Replacements in a minibinder against a Paenibacillus helix-turn-helix protein

The surface covered by the binder lay in the C-terminal part of the target, a helix-turn-helix domain-containing protein from Paenibacillus. It combined nonpolar helical side chains with a charged rim and a terminal loop. All structures and outcomes here came from computational prediction, without experimental confirmation.

Target sequence: MKKTKKMGIGTVRRELGYSIEEAATYANITPDELTGYEADHSTTPILVAVKLLEFYDVPFEKIAFRN

Starting binder, 92 residues: SLEEIFERLGFSKRFRKLYERLAGGDGGKNFDVSKYKSKQDLQEQIVLVVADLKRNKRKLSDVAEELEKMSIEELRKELVRLLREAERKINQ

Co-folded model of the target and the binder:
Amino acid sequence: MKKTKKMGIGTVRRELGYSIEEAATYANITPDELTGYEADHSTTPILVAVKLLEFYDVPFEKIAFRN
Amino acid sequence: SLEEIFERLGFSKRFRKLYERLAGGDGGKNFDVSKYKSKQDLQEQIVLVVADLKRNKRKLSDVAEELEKMSIEELRKELVRLLREAERKINQ
């Protein structure tokens, strides 16, 4: 069945108004690393993913970490 | 009803689909997790399960730190263990 696409982590950050620097700091990664993950989130380490969702206050099931 | 049980336990639609897919047709006795070929895939599934099964009892970042230290075989065993715990709650 077709479903509405889940939001990517970059879309969530931009809609909530957080800068790359703020989110990267919370997740304990560099801004360049976060930029890369937002462009291709299939390789995002699980700890980074969980910390970003914690920072954004978004349930884990709402975010696409695969296409 | 089974739907009422899932709702009472607070299991998300995504977790319900995962559980049903892995339980097969015989009520969850033989969870098949061999389809997950990467540690990252297994870690994602485990976090999804913990988010529902241990809601408000475990910080997901702590869980993620633990999972990053596990081998792929340890991750498979952990996923099966959690699915069996969910099965016990469903059958109560």
């Amino acid at each position: 069945m077709k479903k509405t696409k889940k939001m990517g982590i970059g879309t969530v950050r931009r809609e909530l108004g957080y800068s790359i620097e703020e989110a990267a700091t919370y997740a304990n990664i560099t801004p360049d690393e976060l930029t890369g993950y937002e462009a291709d989130h299939s390789t995002t380490p699980i700890l980074v993913a969980v910390k970003l969702l914690e920072f954004y206050d978004v349930p884990f099931e709402k975010i696409a970490f695969r296409n | 009803s089974l739907e009422e049980i899932f709702e009472r336990l607070g299991f998300s639609k995504r977790f319900r689909k995962l559980y049903e897919r892995l339980a097969g047709g015989d009520g969850g006795k033989n969870f098949d997790v061999s389809k997950y070929k990467s540690k990252q895939d297994l870690q994602e599934q485990i976090v999804l399960v913990v988010a529902d099964l241990k809601r408000n009892k475990r910080k997901l970042s702590d869980v993620a730190e633990e999972l990053e230290k596990m081998s792929i075989e340890e991750l498979r065993k952990e996923l099966v263990r959690l699915l069996r715990e969910a099965e016990r709650k469903i059958n109560q």

Initially, the binder's third and fourth helices covered target I46, L47 and F60, while its S12 and R14 met target E61. Every replacement was made in the binder, on the running best at the time.

1. Q to E at position 40, in helix 3, was predicted to be beneficial. The glutamine had touched target T43 and hydrogen-bonded to the backbone of S42 and T44. The glutamate lay against target R66 instead, plausibly suiting its positive charge. Binder E44 also gained contact with target F60 and a hydrogen bond to the F65 backbone, and binder R14 reached target A64. This mutant became the running best.

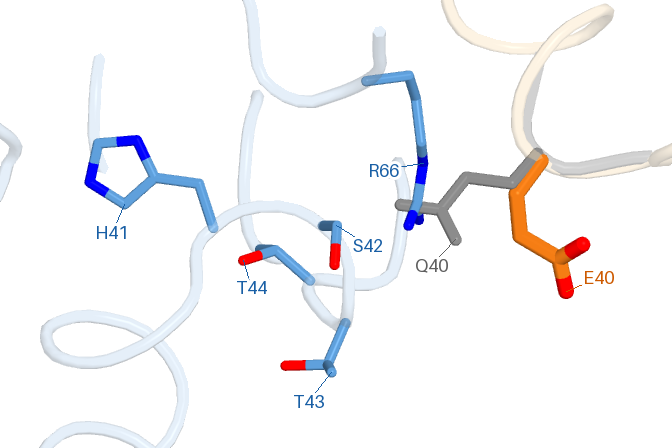
Q to E at position 40 near target S42, T43, T44 and R66, with the old side chain gray, the new one orange and target residues blue. Only one of the repeated predictions is pictured each time, with dashes for its possible hydrogen bonds; a bond that most other predictions lack is treated as absent in the text.

2. S to Y at position 12, V to F at position 47 and L to I at position 60 together came out far behind in the prediction. The original residues had touched target E61, I46 and F60, and V50, respectively. The mutant could not be placed reliably on the target. The added aromatic bulk may have crowded the interface, but no replacement could be singled out.

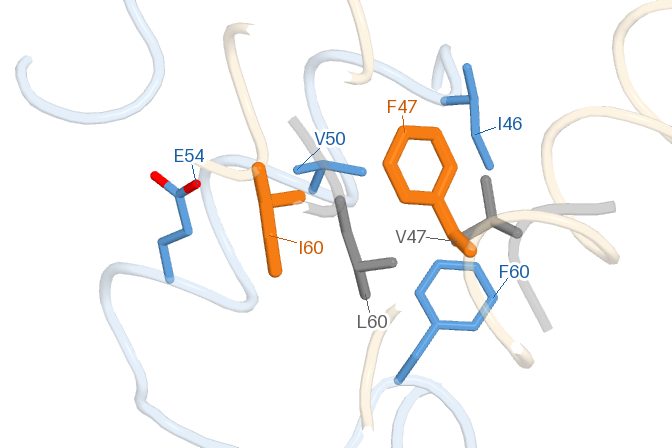
V to F at position 47 and L to I at position 60, with target I46, V50, E54 and F60.

3. For L to I at position 48, in helix 3, the predicted effect was negative. Leucine had rested on target F60 and E61, whereas isoleucine only grazed F60, and binder S12 and R14 lost hold of E61. Branching closer to the backbone probably left the side chain with too little reach.

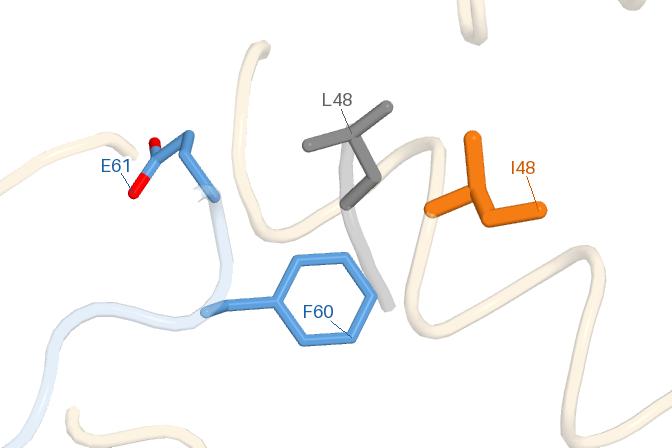
L to I at position 48, with target F60 and E61.

4. E to K at position 65, in helix 4, was predicted to boost binding. Both side chains leaned on target L47, so the contacts did not explain the gain. Lysine's longer hydrocarbon stem or its opposite charge may have helped. It joined E40 in the running best.

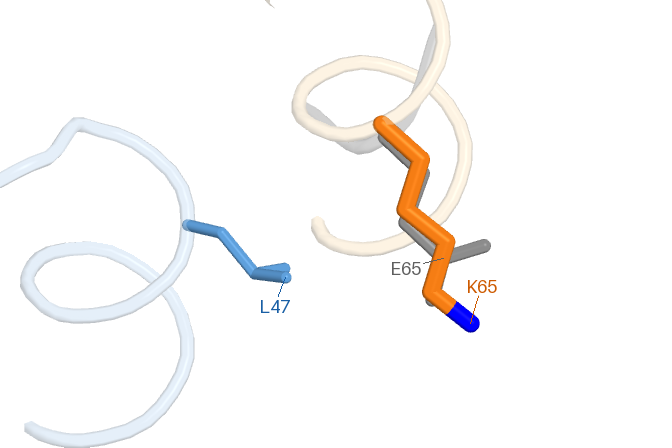
E to K at position 65, beside target L47.

5. A mutant combining E to I at position 44, D to E at position 52 and S to A at position 61 was predicted to be strongly deleterious. Binder E44 had hydrogen-bonded to the backbone of target F65 and R66. Isoleucine, with no polar atoms in its side chain, lost those bonds and the F65 contact. Position 52 stayed negative beside target E61, and position 61 stayed marginal. The lost bonds were a likely cause, though not an isolated one.

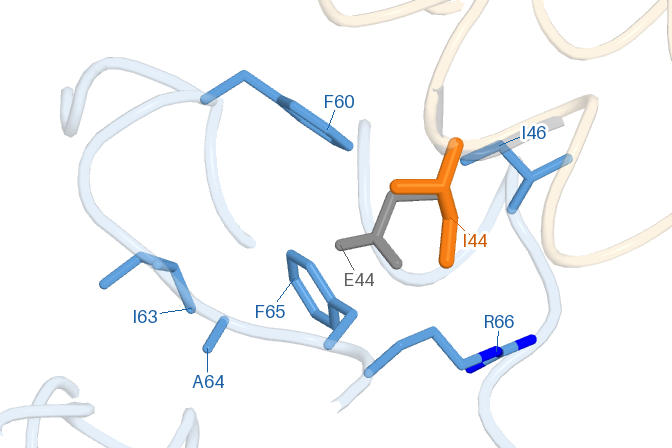
E to I at position 44, with target F60, F65 and R66.

6. A to W at position 51, in helix 3, was predicted to diminish binding sharply. Alanine had only brushed target F60, while tryptophan spread over V58, P59 and F60. However, binder R14 lost its hydrogen bonds to the backbone of target E61 and I63 and its contact with A64. The large ring seemed to buy its new contacts by displacing a more useful anchor.

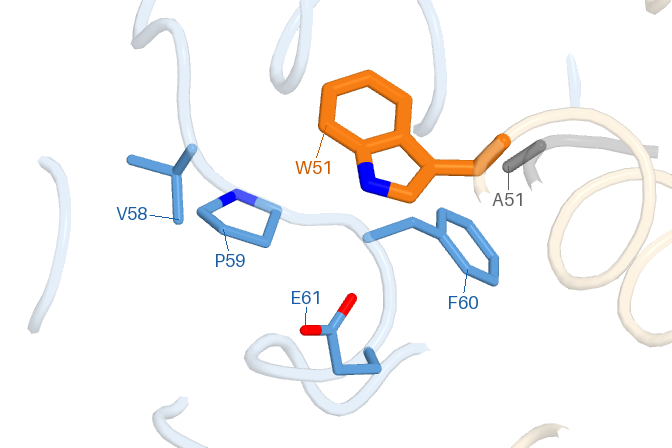
A to W at position 51, with target V58, P59, F60 and E61.

7. E to L at position 68, in helix 4, had a strongly negative predicted effect. Glutamate had lain against target I46 and hydrogen-bonded to the L47 backbone. Leucine touched both residues but lost that bond, and binder R14 lost its bond to the target E61 backbone. Exposed backbone amides near the start of a helix often favor a carboxylate, which may explain why a nonpolar side chain was a poor substitute.

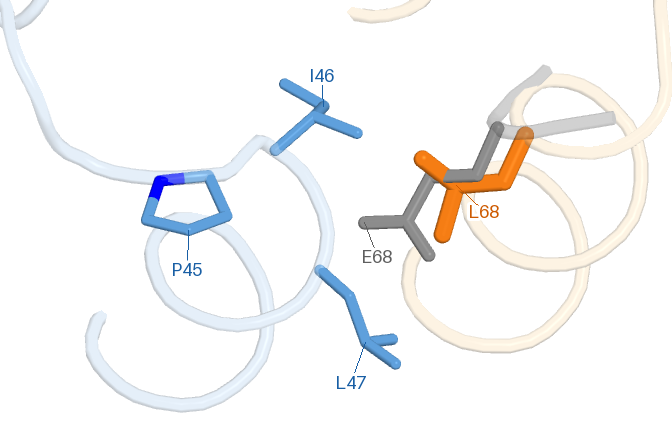
E to L at position 68, with target P45, I46 and L47.

8. L to A at position 22, D to N at position 52 and N to G at position 56 jointly came out ahead in the prediction. Positions 22 and 56 had no lasting target contact before or after. Asparagine removed the negative charge beside target E61, and binder R55 formed a salt bridge with that glutamate, although binder E68 lost its backbone hydrogen bond. Relieved repulsion was a plausible reason, but the loop glycine or the alanine could also have contributed. All three entered the running best.

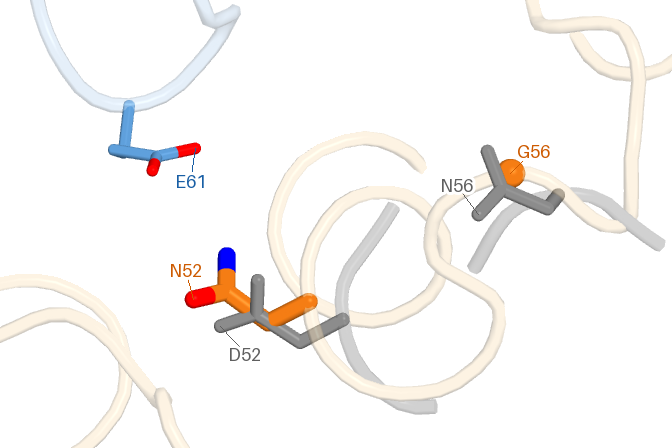
D to N at position 52 and N to G at position 56, with target E61.

9. Combining V to I at position 47, L to I at position 48 and A to V at position 64 was predicted to be severely deleterious. The original side chains had together covered target I46, L47, V50, F60 and E61, and the mutant had no dependable binding arrangement. I48 had already fared worse alone, and enlarging the other two may have overfilled the core.

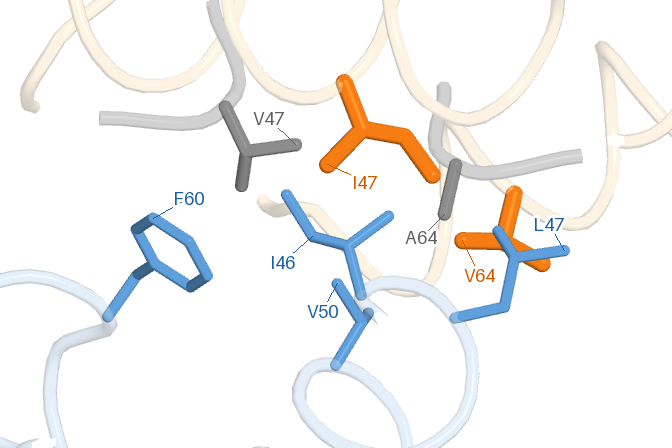
V to I at position 47 and A to V at position 64, with target I46, L47, V50 and F60.

10. The predicted effect of V to I at position 47, N to V at position 52 and E to D at position 68 was strongly negative. Isoleucine kept the contacts with target I46, V50 and F60, but V52 lost a faint contact with target E61, and the shorter D68 no longer reached target I46. Binder L60 and A64 also slipped off target V50 and I46, respectively. The blame could not be divided among the replacements.

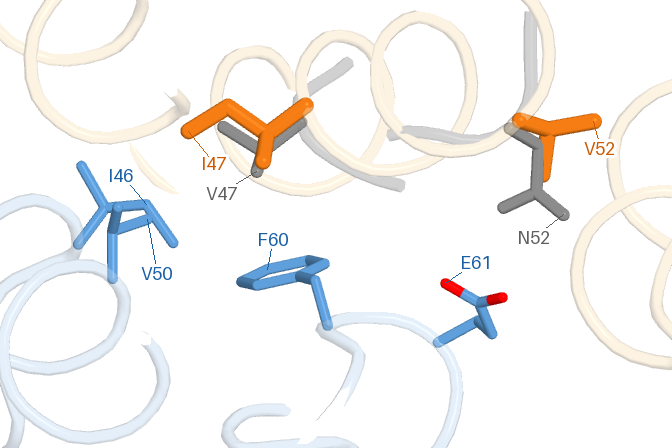
V to I at position 47 and N to V at position 52, with target I46, V50, F60 and E61.

11. Q to M at position 43, in helix 3, was predicted to be neutral. Either side chain rested on target I46. Binder E40 and E44 gained contact with that residue while binder V47 and A64 lost it, suggesting a trade with no net benefit. The running best kept glutamine.

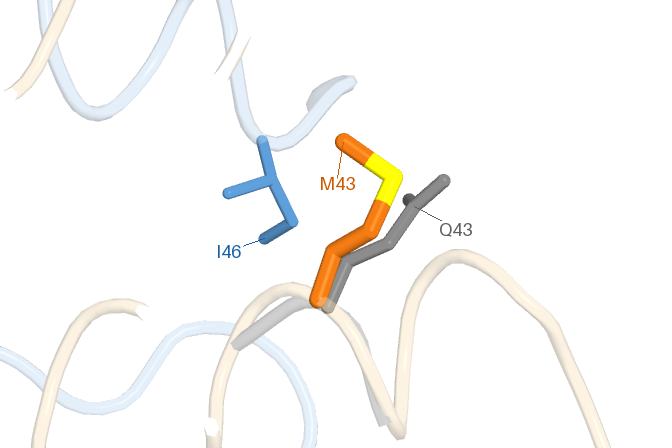
Q to M at position 43, beside target I46.

12. With R to I at position 14, in helix 2, the mutant fell far behind in the prediction. Arginine had stretched along target E61 and A64 and hydrogen-bonded to the I63 backbone. Isoleucine scarcely reached E61, presumably lacking both the length and the hydrogen-bond donors this loop called for.

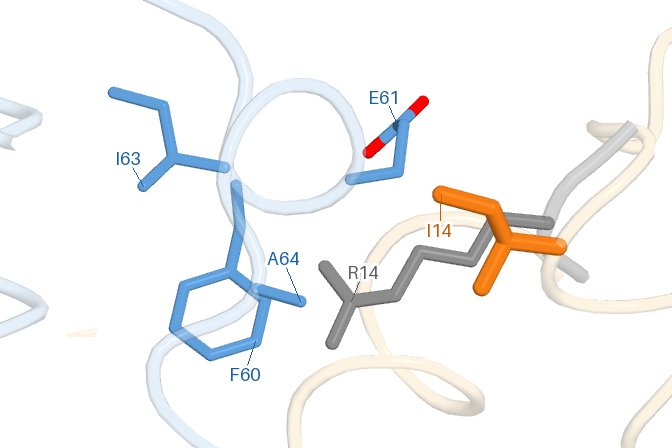
R to I at position 14, with target E61, I63 and A64.

13. E to F at position 68 was predicted to diminish binding greatly. Glutamate had still touched target I46, but the phenylalanine mutant settled into no reliable position. Alongside the leucine and aspartate mutants, this suggested that the site needed both glutamate's polarity and its reach.

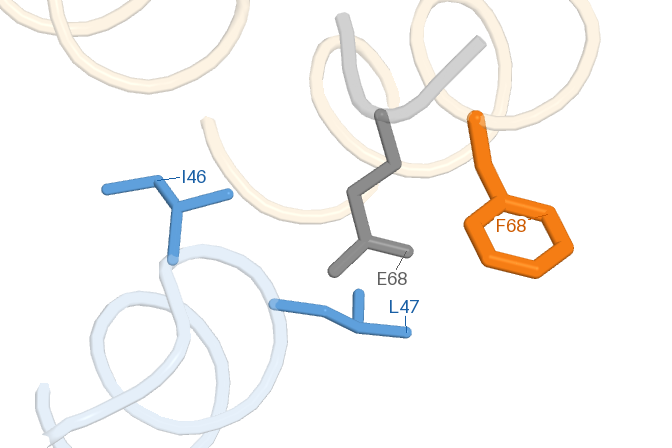
E to F at position 68, with target I46 and L47.

14. D to R at position 41, in helix 3, came out far behind in the prediction. Aspartate had only grazed target R66, and arginine grazed target N67 instead. Binder E40 lost its contact with R66, and binder R55 lost its salt bridge to target E61. Repulsion from R66 probably unsettled this edge, so even a lightly touching residue could matter through its charge.

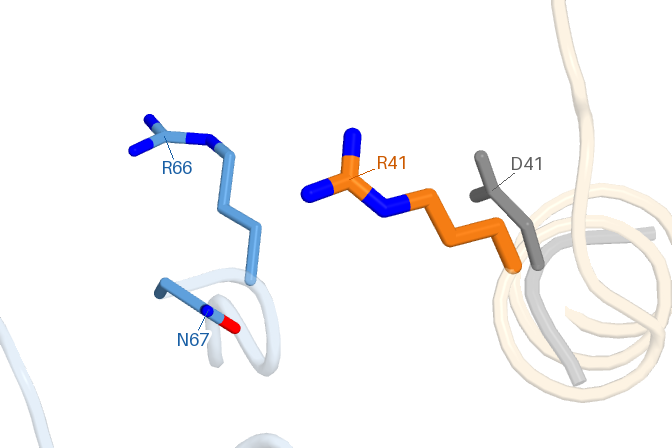
D to R at position 41, with target R66 and N67.

15. V to L at position 47, in helix 3, was predicted to be highly deleterious. Leucine met the same target residues, I46, V50 and F60, but helix 4 shifted. Binder K59 and S61 reached target E54, while binder L60 left target V50 and binder A64 and E68 left target I46. The space apparently suited valine and nothing larger, consistent with the earlier phenylalanine and isoleucine mutants.

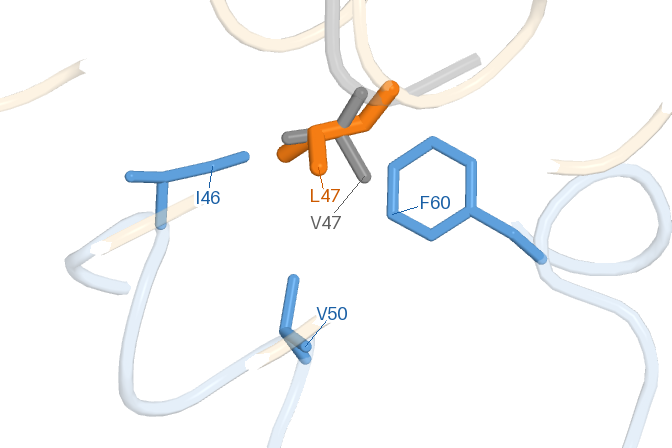
V to L at position 47, with target I46, V50 and F60.

16. For E to L at position 20, in helix 2, the predicted effect was negative. Neither side chain made steady contact with the target, and binder D41 and E68 actually regained interactions with target R66 and L47. The contacts therefore did not account for the decline, and the running best kept glutamate.

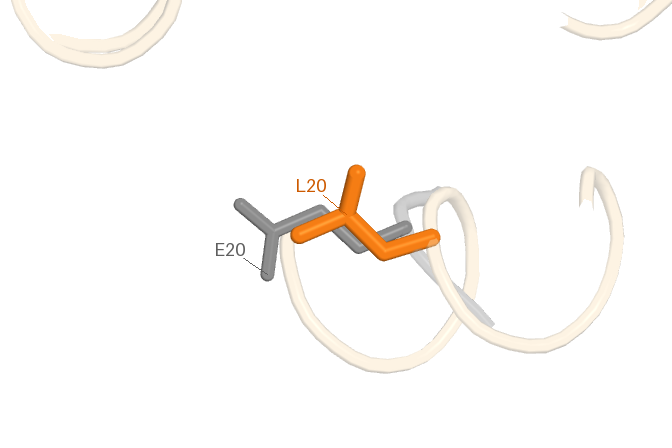
E to L at position 20, with no target residue close enough to be drawn.

The overall best was mutant 8, carrying E40, K65, A22, N52 and G56. It came out far ahead of the starting binder in the prediction, with a confidently modelled interface.

Final binder: SLEEIFERLGFSKRFRKLYERAAGGDGGKNFDVSKYKSKEDLQEQIVLVVANLKRGKRKLSDVAKELEKMSIEELRKELVRLLREAERKINQ

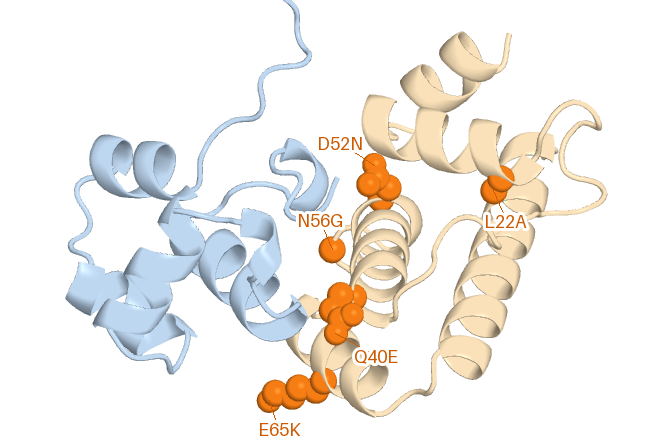
The whole final complex, with the target pale blue, the binder pale orange and side chains that differ from the start as orange spheres.

Overall, the predictions favored a closely fitted nonpolar core over target I46, L47, V50 and F60, made of binder V47, L48, L60 and A64, with a small residue at position 51. At its border, binder position 43 accepted glutamine or methionine, position 65 preferred lysine to glutamate, and position 68 did best with glutamate.

Around the target's loop, they favored long polar side chains: binder R14 and E44 for backbone hydrogen bonds, acidic E40 beside target R66, and R55 with a neutral N52 near target E61, although that last pairing arose from combined replacements. They disfavored extra bulk at binder positions 47 and 51, isoleucine at 48, positive charge at 41, and nonpolar replacements at 14 and 68.